The binder covers a surface of a LexA family protein from Pseudanabaena sp. PCC 6802 that is built from short strands and their neighbouring loops, with hydrophobic side chains lying close to acidic ones. All structures and effects on binding described here come from a predictive model, and none has been measured in the laboratory.

Target sequence: MTLIPLDIDFSALIRLPLYLCPVSAGLPSKADDYVERYIDVPRWFVEHPSNTFAVRVSGDSMIGAGLCDGDIVLVDSAIEPTHDKIVVALIDGEETIKRLYMHDGQVKLVPENPNYDPISIHPETDCTIQGAIVWMLRSYV

Starting binder, a nanobody (VHH): QVQLQESGGGLVQPGGSLRLSCAASGSKFIFSFTGWYRQPPGKQREWVATIFFGGFTMYADSVKGRFAISRDNAKNTVYLQMNDLKPEDTAVYYCNAKMQRQRSWGQGTQVTVSS

This is the structural model for those sequences.
């Protein structure tokens, strides 16, 4: 096995907000009222600094995509949400992470866990996409 | 605050064409979905067409094949191309978008199909 060194400049950091997940629940105020804390990440992680934020993964609906409970994901709100992207969505005021399916005349938010059902999106559905997931950070310690 | 502005309505003969526009300010269409609705005289508002994030489209059966919804991301504008217009298409047409957790409606634009 060969290790390939990364040429990473860790002296160039960018501060991103890490949001508490109930952004959807009952607080109509500014988004910064939901910030758990700020995290500093290497700048090269972040293609769109003013459009990137972090959230924690809660639950196990995306384990088939390698997203586990407690993971921190970076979300880029400047990326167009197209078929097969993993997105953060607000559905009926609830924040969720799902794979976007747009195929065969259907629009769905699909879990990557067979124990959960897809969510169909119709013209009347209360759904907003907040961005596409670009990085996942996991601590093993 | 999201604001929607419709334009492009008018009087047209049966079989004619019109293109409606819905321009948004305060948010971008590509992160939510936008629909056209219409209210015929004396009737309830009814759904016409929707463009979803990623450009996926759906149509009501009554307009399928005659109407086409599209989006110009650079202008942050959604269009409804209406072809082969019929008298029953006469209505006030409204743009509706779900953006920034808020459902917004435009003020409407009148389309009249009459010979």
């Amino acid at each position: 096995m060969t290790l390939i060194p990364l040429d990473i400049d860790f002296s160039a950091l960018i501060r991103l907000p890490l949001y508490l997940c109930p952004v959807s629940a009952g607080l109509p105020s500014k988004a910064d009222d939901y910030v758990e804390r700020y995290i500093d990440v290497p700048r090269w992680f972040v293609e769109h600094p003013s459009n990137t934020f972090a959230v924690r993964v809660s639950g196990d609906s995306m384990i088939g995509a390698g997203l586990c409970d407690g993971d921190i994901v970076l979300v880029d709100s400047a990326i167009e949400p197209t078929h097969d992207k993993i997105v953060v969505a607000l559905i009926d005021g609830e924040e969720t992470i799902k794979r976007l399916y747009m195929h065969d005349g259907q629009v769905k938010l699909v879990p990557e866990n067979p124990n959960y059902d897809p969510i169909s999106i119709h013209p009347e559905t209360d759904c907003t996409i907040q961005g596409a997931i670009v990085w996942m950070l996991r601590s093993y310690v | 605050q999201v604001q929607l502005q419709e334009s492009g309505g008018g009087l047209v003969q049966p079989g004619g064409s019109l293109r409606l526009s819905c321009a948004a300010s305060g948010s971008k269409f590509i992160f939510s979905f936008t629909g056209w609705y219409r209210q015929p005289p004396g009737k309830q508002r009814e759904w016409v067409a929707t463009i979803f994030f990623g450009g996926f489209t759906m149509y009501a059966d009554s307009v399928k094949g005659r109407f086409a919804i599209s989006r110009d991301n650079a202008k942050n504008t959604v269009y409804l191309q209406m072809n082969d217009l019929k008298p029953e298409d006469t209505a006030v047409y409204y743009c509706n978008a779900k953006m920034q957790r808020q459902r917004s409606w435009g003020q409407g634009t009148q389309v009249t199909v009459s010979s």

Residues are numbered sequentially along each chain, without an antibody numbering scheme. Each candidate is made from, and compared with, the running best, which is initially the starting nanobody.

Candidate 1 carries F56D in CDR2. The starting nanobody cannot be placed reliably on the target, so its Phe56 has no assignable partners. The change is predicted to impair binding. Placement remains uncertain, and no contacts explain the result.

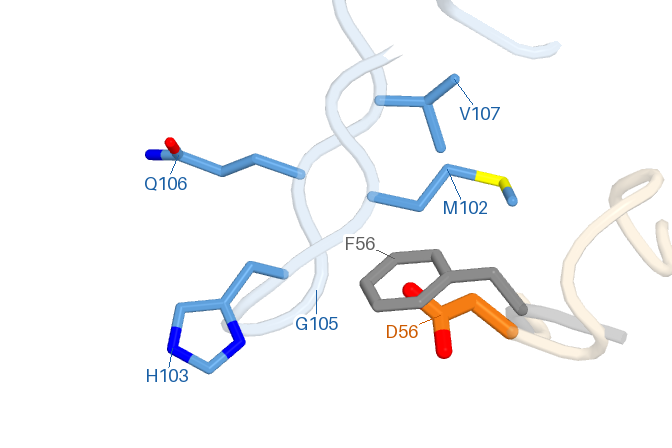
F56D near target Met102, Gly105 and Val107, with the old side chain in gray, the new one in orange and target residues in blue. Throughout, dashed lines are the polar contacts of just the one model drawn; the text counts only contacts that most of the models share.

Candidate 2, F56I/R101V/R103T, replaces the same ring and two CDR3 arginines, all without defined partners. It is predicted to bind more weakly. It too lacks a reliable pose, so any cost of removing positive charge is conjecture.

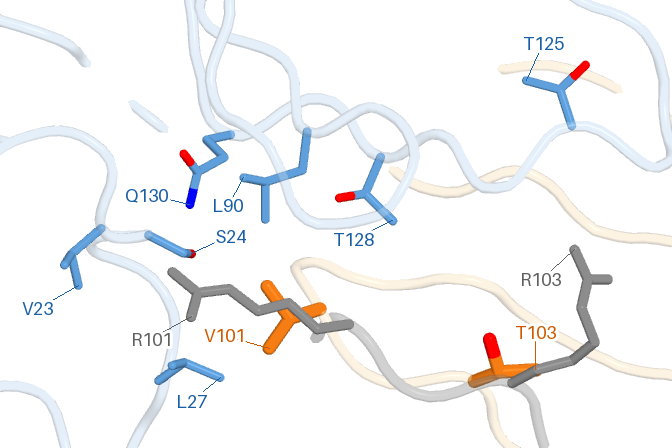
R101V/R103T near target Leu27, Leu90, Thr125 and Thr128.

Candidate 3, F31Y/F33Y/F53I/G54Y, alters CDR1 and CDR2 at positions whose contacts are likewise unknown. Together, the changes are predicted to impair binding. No dependable interface emerges to show why, and the starting nanobody remains the running best.

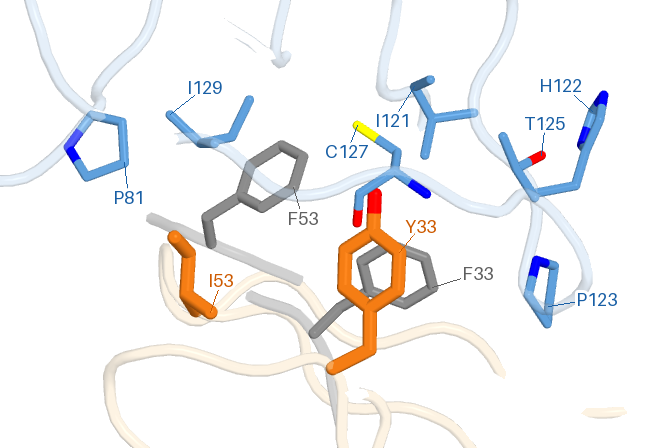
F33Y/F53I near target Pro81, Ile121, Pro123 and Cys127.

Candidate 4 makes the single change F33M at a CDR1 ring with no established partners. It is predicted to bind far more tightly and becomes the running best. The nanobody now takes a definite pose, with its Met33 against target Ile121, Pro123 and Cys127. A flexible, unbranched side chain probably fits this hydrophobic patch better than a rigid ring does.

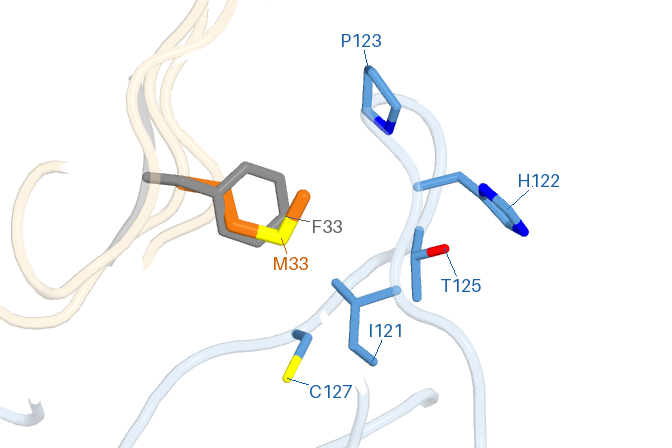
F33M near target Ile121, Pro123 and Cys127.

Candidate 5 is I30S/F56Y/Q100N. In the running best, Ile30 grazes target Pro81, Phe56 rests on target Met102, Gly105 and Val107, and Gln100 meets target Leu27. Predicted binding is essentially unchanged, and the changes are not kept. The new Tyr56 adds contact with target His103 and a hydrogen bond to the target Gly105 backbone. Binder Ser30 and Asn100 have no lasting contacts, and binder Phe52 leaves target His122, so small gains and losses may cancel.

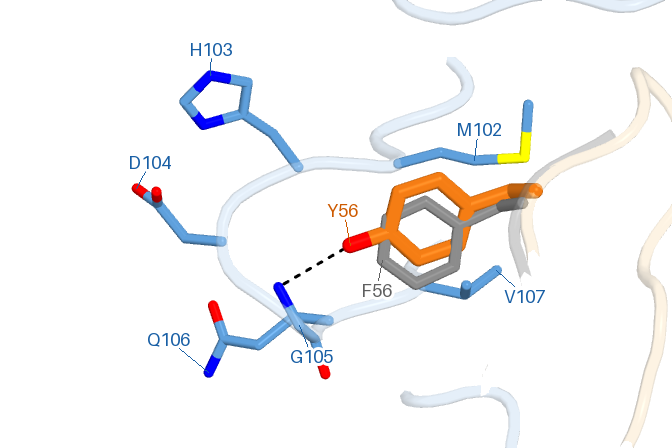
F56Y near target Met102, His103, Gly105 and Val107.

Candidate 6 isolates Q100N, shortening the CDR3 side chain that lies against target Leu27. It is predicted to bind about as tightly as the running best, which stands. The asparagine makes no persistent contact, suggesting that the glutamine's contact contributes little.

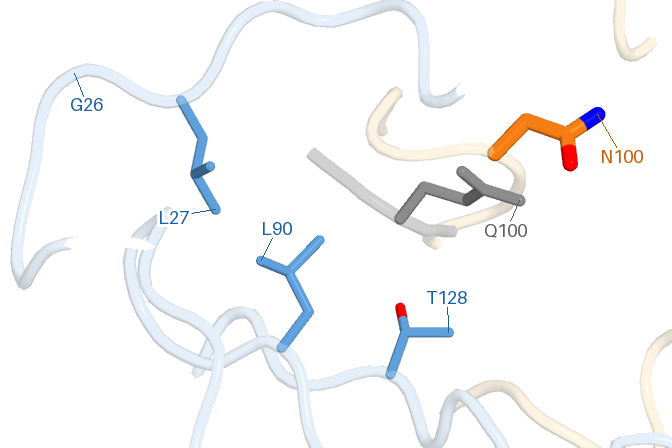
Q100N near target Gly26, Leu27, Leu90 and Thr128.

Candidate 7 isolates F56Y, adding a hydroxyl to the ring on target Met102, Gly105 and Val107. The predicted effect is neutral, and the change is not retained. Tyrosine keeps those partners and hydrogen-bonds to the target Gly105 backbone, while binder Phe53 gains target Ile121. The new bond may only repay the cost of displacing water.

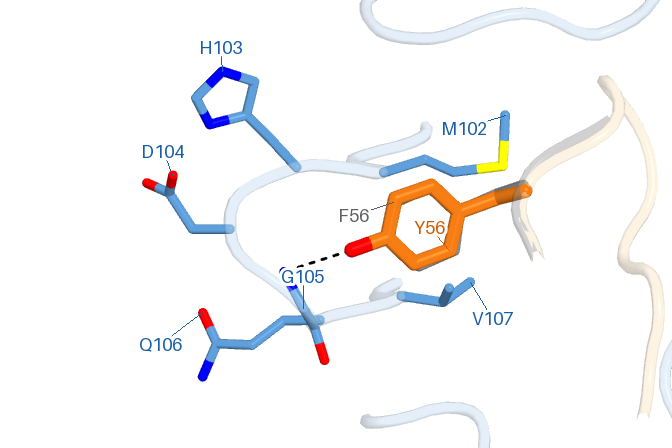
F56Y beside target residues Met102 through Val107.

Candidate 8 is F31L/F56S/K98T. Binder Phe31 lies against target Ser77 and Pro81 and shares a backbone hydrogen bond with target Ile129, while binder Phe56 covers the target's Met102 patch. Binder Lys98 runs along target Glu124, Thr125 and Asp126 and bonds to the target Pro123 backbone. The combination is predicted to improve binding and is carried forward.

The new Leu31 keeps the backbone bond and packs against target Pro81 and Ile129, whereas Ser56 only brushes its patch. The new Thr98 hydrogen-bonds to target Asp126 and, through its backbone, to target Thr128. A closer fit along this strand may outweigh the lost ring, although this candidate cannot apportion credit.

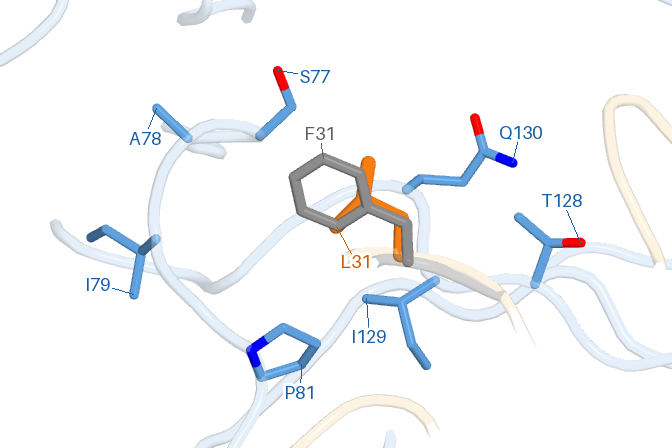
F31L near target Ser77, Pro81 and Ile129.

Candidate 9 is I30S/S56Y/Q100N/R101G. In the running best, Ile30 contacts target Glu80, Ser56 skims target Met102 and Val107, Gln100 grazes target Thr128, and Arg101 rests on target Ser29 and Leu90. This candidate is predicted to bind more tightly and becomes the running best.

Its Tyr56 covers target Met102, Gly105 and Val107 and bonds to the Gly105 backbone, while its Gly101 backbone bonds to target Thr128. Binder Ser30 and Asn100 make only light contact. Elsewhere, binder Thr98 gains a bond to the target Cys127 backbone, binder Phe53 trades target Pro81 for Met102, and binder Met58 trades target Pro123 for Gln106. Glycine may let CDR3 settle against the strand, but the restored ring could also contribute.

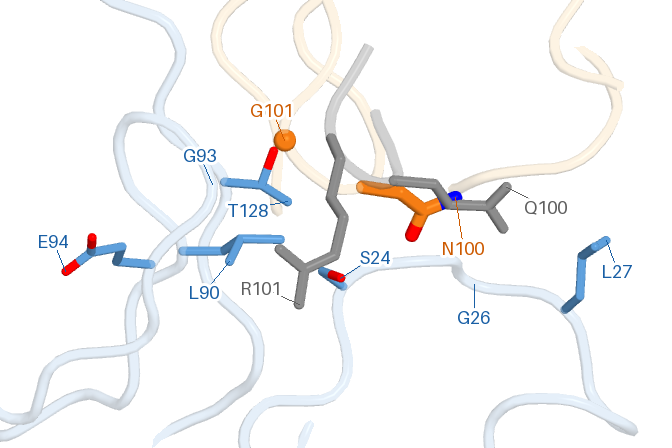
Q100N/R101G near target Gly26, Leu27, Leu90 and Thr128.

Candidate 10, F52K/F53Y/Y56F, changes three CDR2 rings. Binder Phe52 contacts target Val107, Ile121 and His122, binder Phe53 contacts target Leu100, Met102, Cys127 and Ile129, and binder Tyr56 bonds to target Gly105. The set is predicted to impair binding severely, and the pose becomes uncertain. Since Y56F reverses a previously neutral change, the likelier cause is a charge or hydroxyl entering the hydrophobic contacts at binder positions 52 and 53.

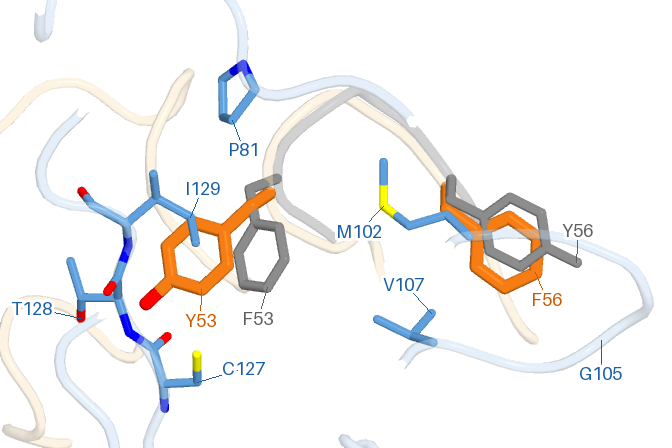
F53Y/Y56F overlaid on the running best's pose, near target Met102, Val107, Cys127 and Ile129.

Candidate 11 is L31N/M33I/F52Y/T98R. Binder Leu31 sits on target Pro81 and Ile129, binder Met33 and Phe52 share target Ile121, and binder Thr98 engages target Asp126 through Thr128. The candidate is predicted to bind far more weakly. Its Tyr52 keeps the old partners, but its Asn31 holds only a bond to the target Ile129 backbone, and its Ile33 makes only glancing contact. Binder Arg98 lacks threonine's hydrogen bonds, and binder Arg103 loses its salt bridge to target Asp126. Looser packing and lost polar bonds probably add up.

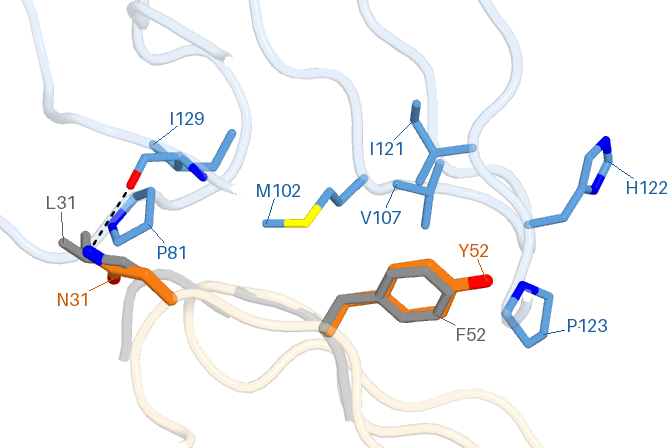
L31N/F52Y near target Pro81, Val107, Ile121 and Ile129.

Candidate 12, L31D/Y56H/G101F, changes residues that hydrogen-bond to target Ile129, Gly105 and Thr128, respectively. It is predicted to bind much more weakly, with no reliable placement. A carboxylate on hydrophobic surface or a ring crowding the CDR3 backbone could be responsible, but neither is tested alone.

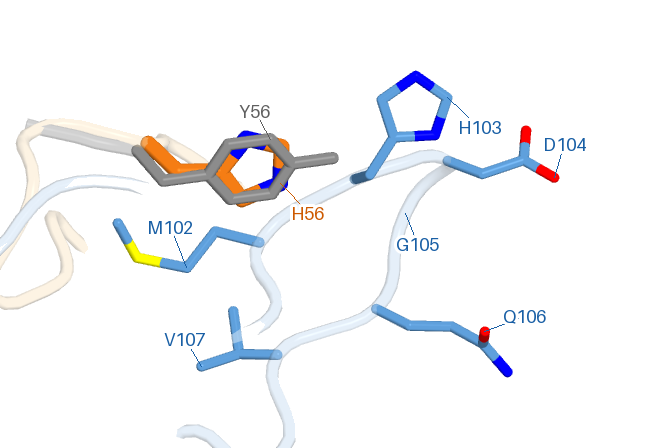
Y56H overlaid on the running best's pose, near target Met102, Gly105 and Val107.

Candidate 13 introduces M99I at a CDR3 residue that just reaches target Thr128. Predicted binding stays about the same, and the running best is retained. Isoleucine touches that residue just as lightly, suggesting a peripheral side chain. Binder Thr50 loses contact with target Pro123 at no evident cost.

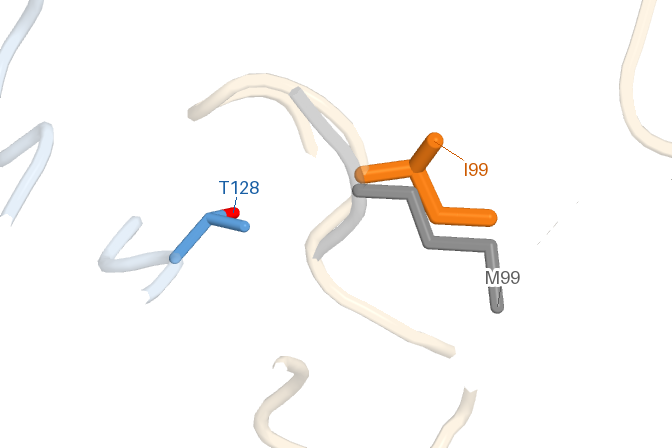
M99I near target Thr128.

Candidate 14 is Y56V/T98L/R103F. Binder Tyr56 covers the target's Met102 patch, and binder Thr98 bonds to target Cys127 and Thr128. Binder Arg103 pairs with target Asp126 and bonds to the backbone of target Pro123, Glu124 and Thr125. These changes are predicted to impair binding greatly, leaving no well-defined pose. A plausible reason is that none of the new side chains can form hydrogen bonds or complement the acidic loop.

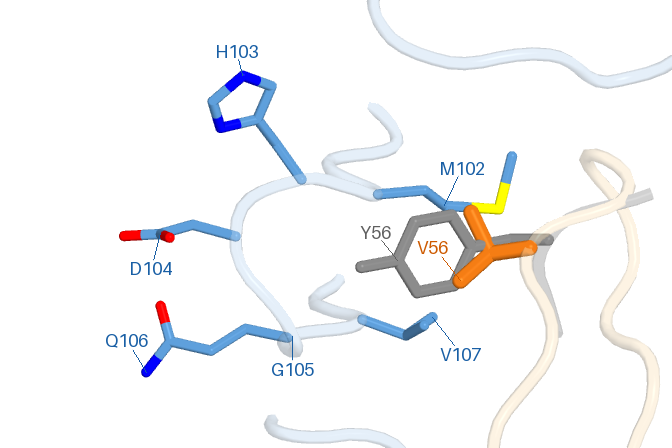
Y56V overlaid on the running best's pose, beside target Met102 through Val107.

Candidate 15 is G54V/Y56Q/G101L. Binder Gly54 lightly touches target Glu80, Pro81, Thr82 and Met102, while binder Tyr56 and Gly101 bond to target Gly105 and Thr128, respectively. The result is predicted to bind far more weakly and cannot be placed with confidence. Either glycine may occupy a space, or adopt a backbone shape, that excludes a branched side chain.

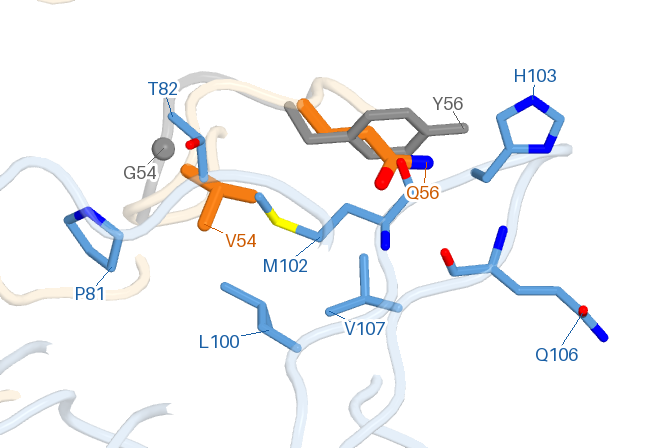
G54V/Y56Q overlaid on the running best's pose, near target Pro81, Thr82, Met102 and Val107.

Candidate 16, T98K, restores the original lysine where threonine contacts target Asp126 and bonds to target Cys127 and Thr128. The reversal is predicted to impair binding. Lysine still lies against target Asp126, but those bonds disappear, as does the bond from binder Arg103 to target Pro123. This single change supports a role for threonine, probably because its short, hydroxyl-bearing side chain lets CDR3 lie close to the strand.

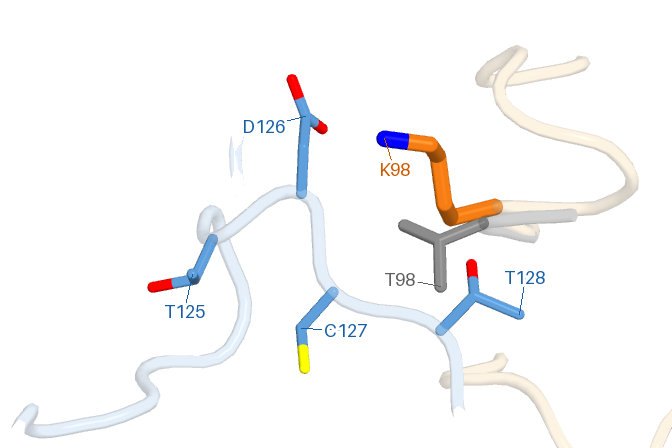
T98K beside target Thr125 through Thr128.

Candidate 17, G54R/Y56S/T98S, changes the glycine beside target Pro81, the ring on target Met102 and the threonine on target Asp126. It is predicted to bind much more weakly, and its pose is unresolved. Serine at binder position 56 is compatible with a defined pose in candidate 8, and serine at 98 keeps a hydroxyl, so crowding by arginine is a reasonable but unproven explanation.

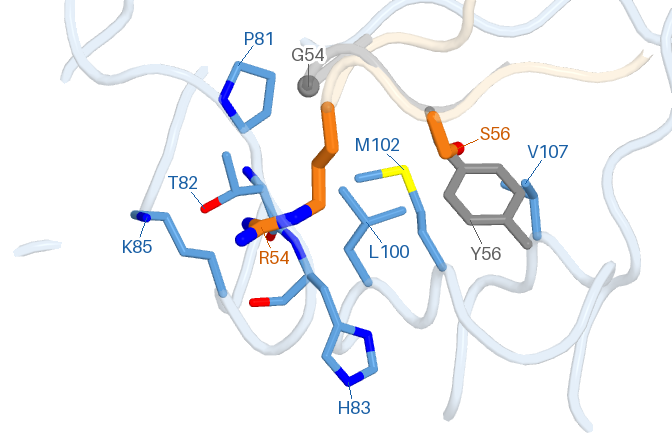
G54R/Y56S overlaid on the running best's pose, near target Pro81, Thr82, Lys85 and Met102.

Candidate 18 is L31M/M33W/F53A/G54H. Binder Leu31 and Phe53 share target Ile129, binder Met33 rests on target Ile121, Pro123 and Cys127, and binder Gly54 skims target Pro81. The combination is predicted to impair binding sharply, and no trustworthy pose remains. Tryptophan and histidine may be too bulky, while alanine probably leaves a gap in the hydrophobic packing.

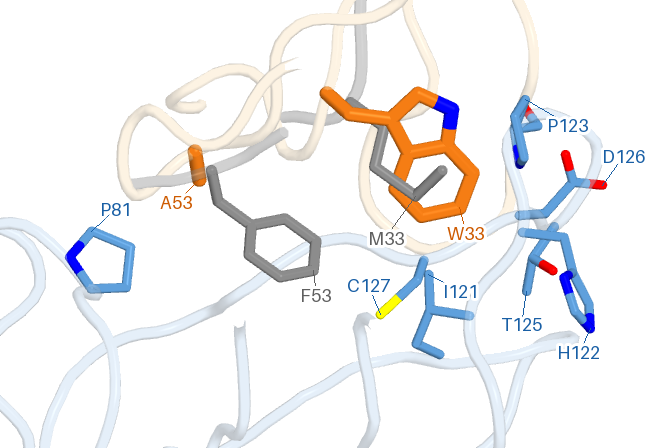
M33W/F53A overlaid on the running best's pose, near target Pro81, Ile121, Pro123 and Cys127.

The overall best is candidate 9, which differs from the start by I30S/F31L/F33M/F56Y/K98T/Q100N/R101G. It is predicted to bind far more tightly than the starting nanobody, through a confidently modelled interface.

Final sequence: QVQLQESGGGLVQPGGSLRLSCAASGSKFSLSMTGWYRQPPGKQREWVATIFFGGYTMYADSVKGRFAISRDNAKNTVYLQMNDLKPEDTAVYYCNATMNGQRSWGQGTQVTVSS

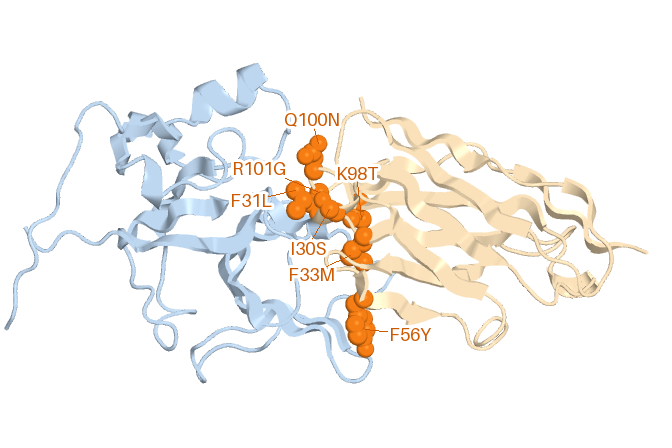
The final complex, with the target in pale blue, the binder in pale orange and side chains that differ from the start as orange spheres.

The predictions favor a binder that covers the target's hydrophobic surface and hydrogen-bonds along its Cys127 to Ile129 strand. The clearest single preferences are a flexible methionine at binder position 33, against target Ile121, Pro123 and Cys127, and a short, polar threonine at binder position 98. Evidence from combined changes also favors hydrophobic Leu31, Phe52 and Phe53 in the binder, glycines at its positions 54 and 101, and its Arg103 facing target Asp126 and the adjoining loop backbone. At binder position 56, phenylalanine and tyrosine serve about equally on target Met102 and Val107 where directly compared. In the binder's framework, Trp47 contacts target Pro123 and Arg71 pairs with target Glu80, although neither is varied.

Binder positions 30, 99 and 100 appear tolerant of the changes tried. The predictions disfavor aromatic bulk at binder position 33, long basic side chains at 98 and aspartate at 56. With less certainty, because the changes come in groups, they also disfavor polar or charged replacements in the hydrophobic cluster, larger residues in place of the two glycines, and loss of the arginine that meets the acidic loop.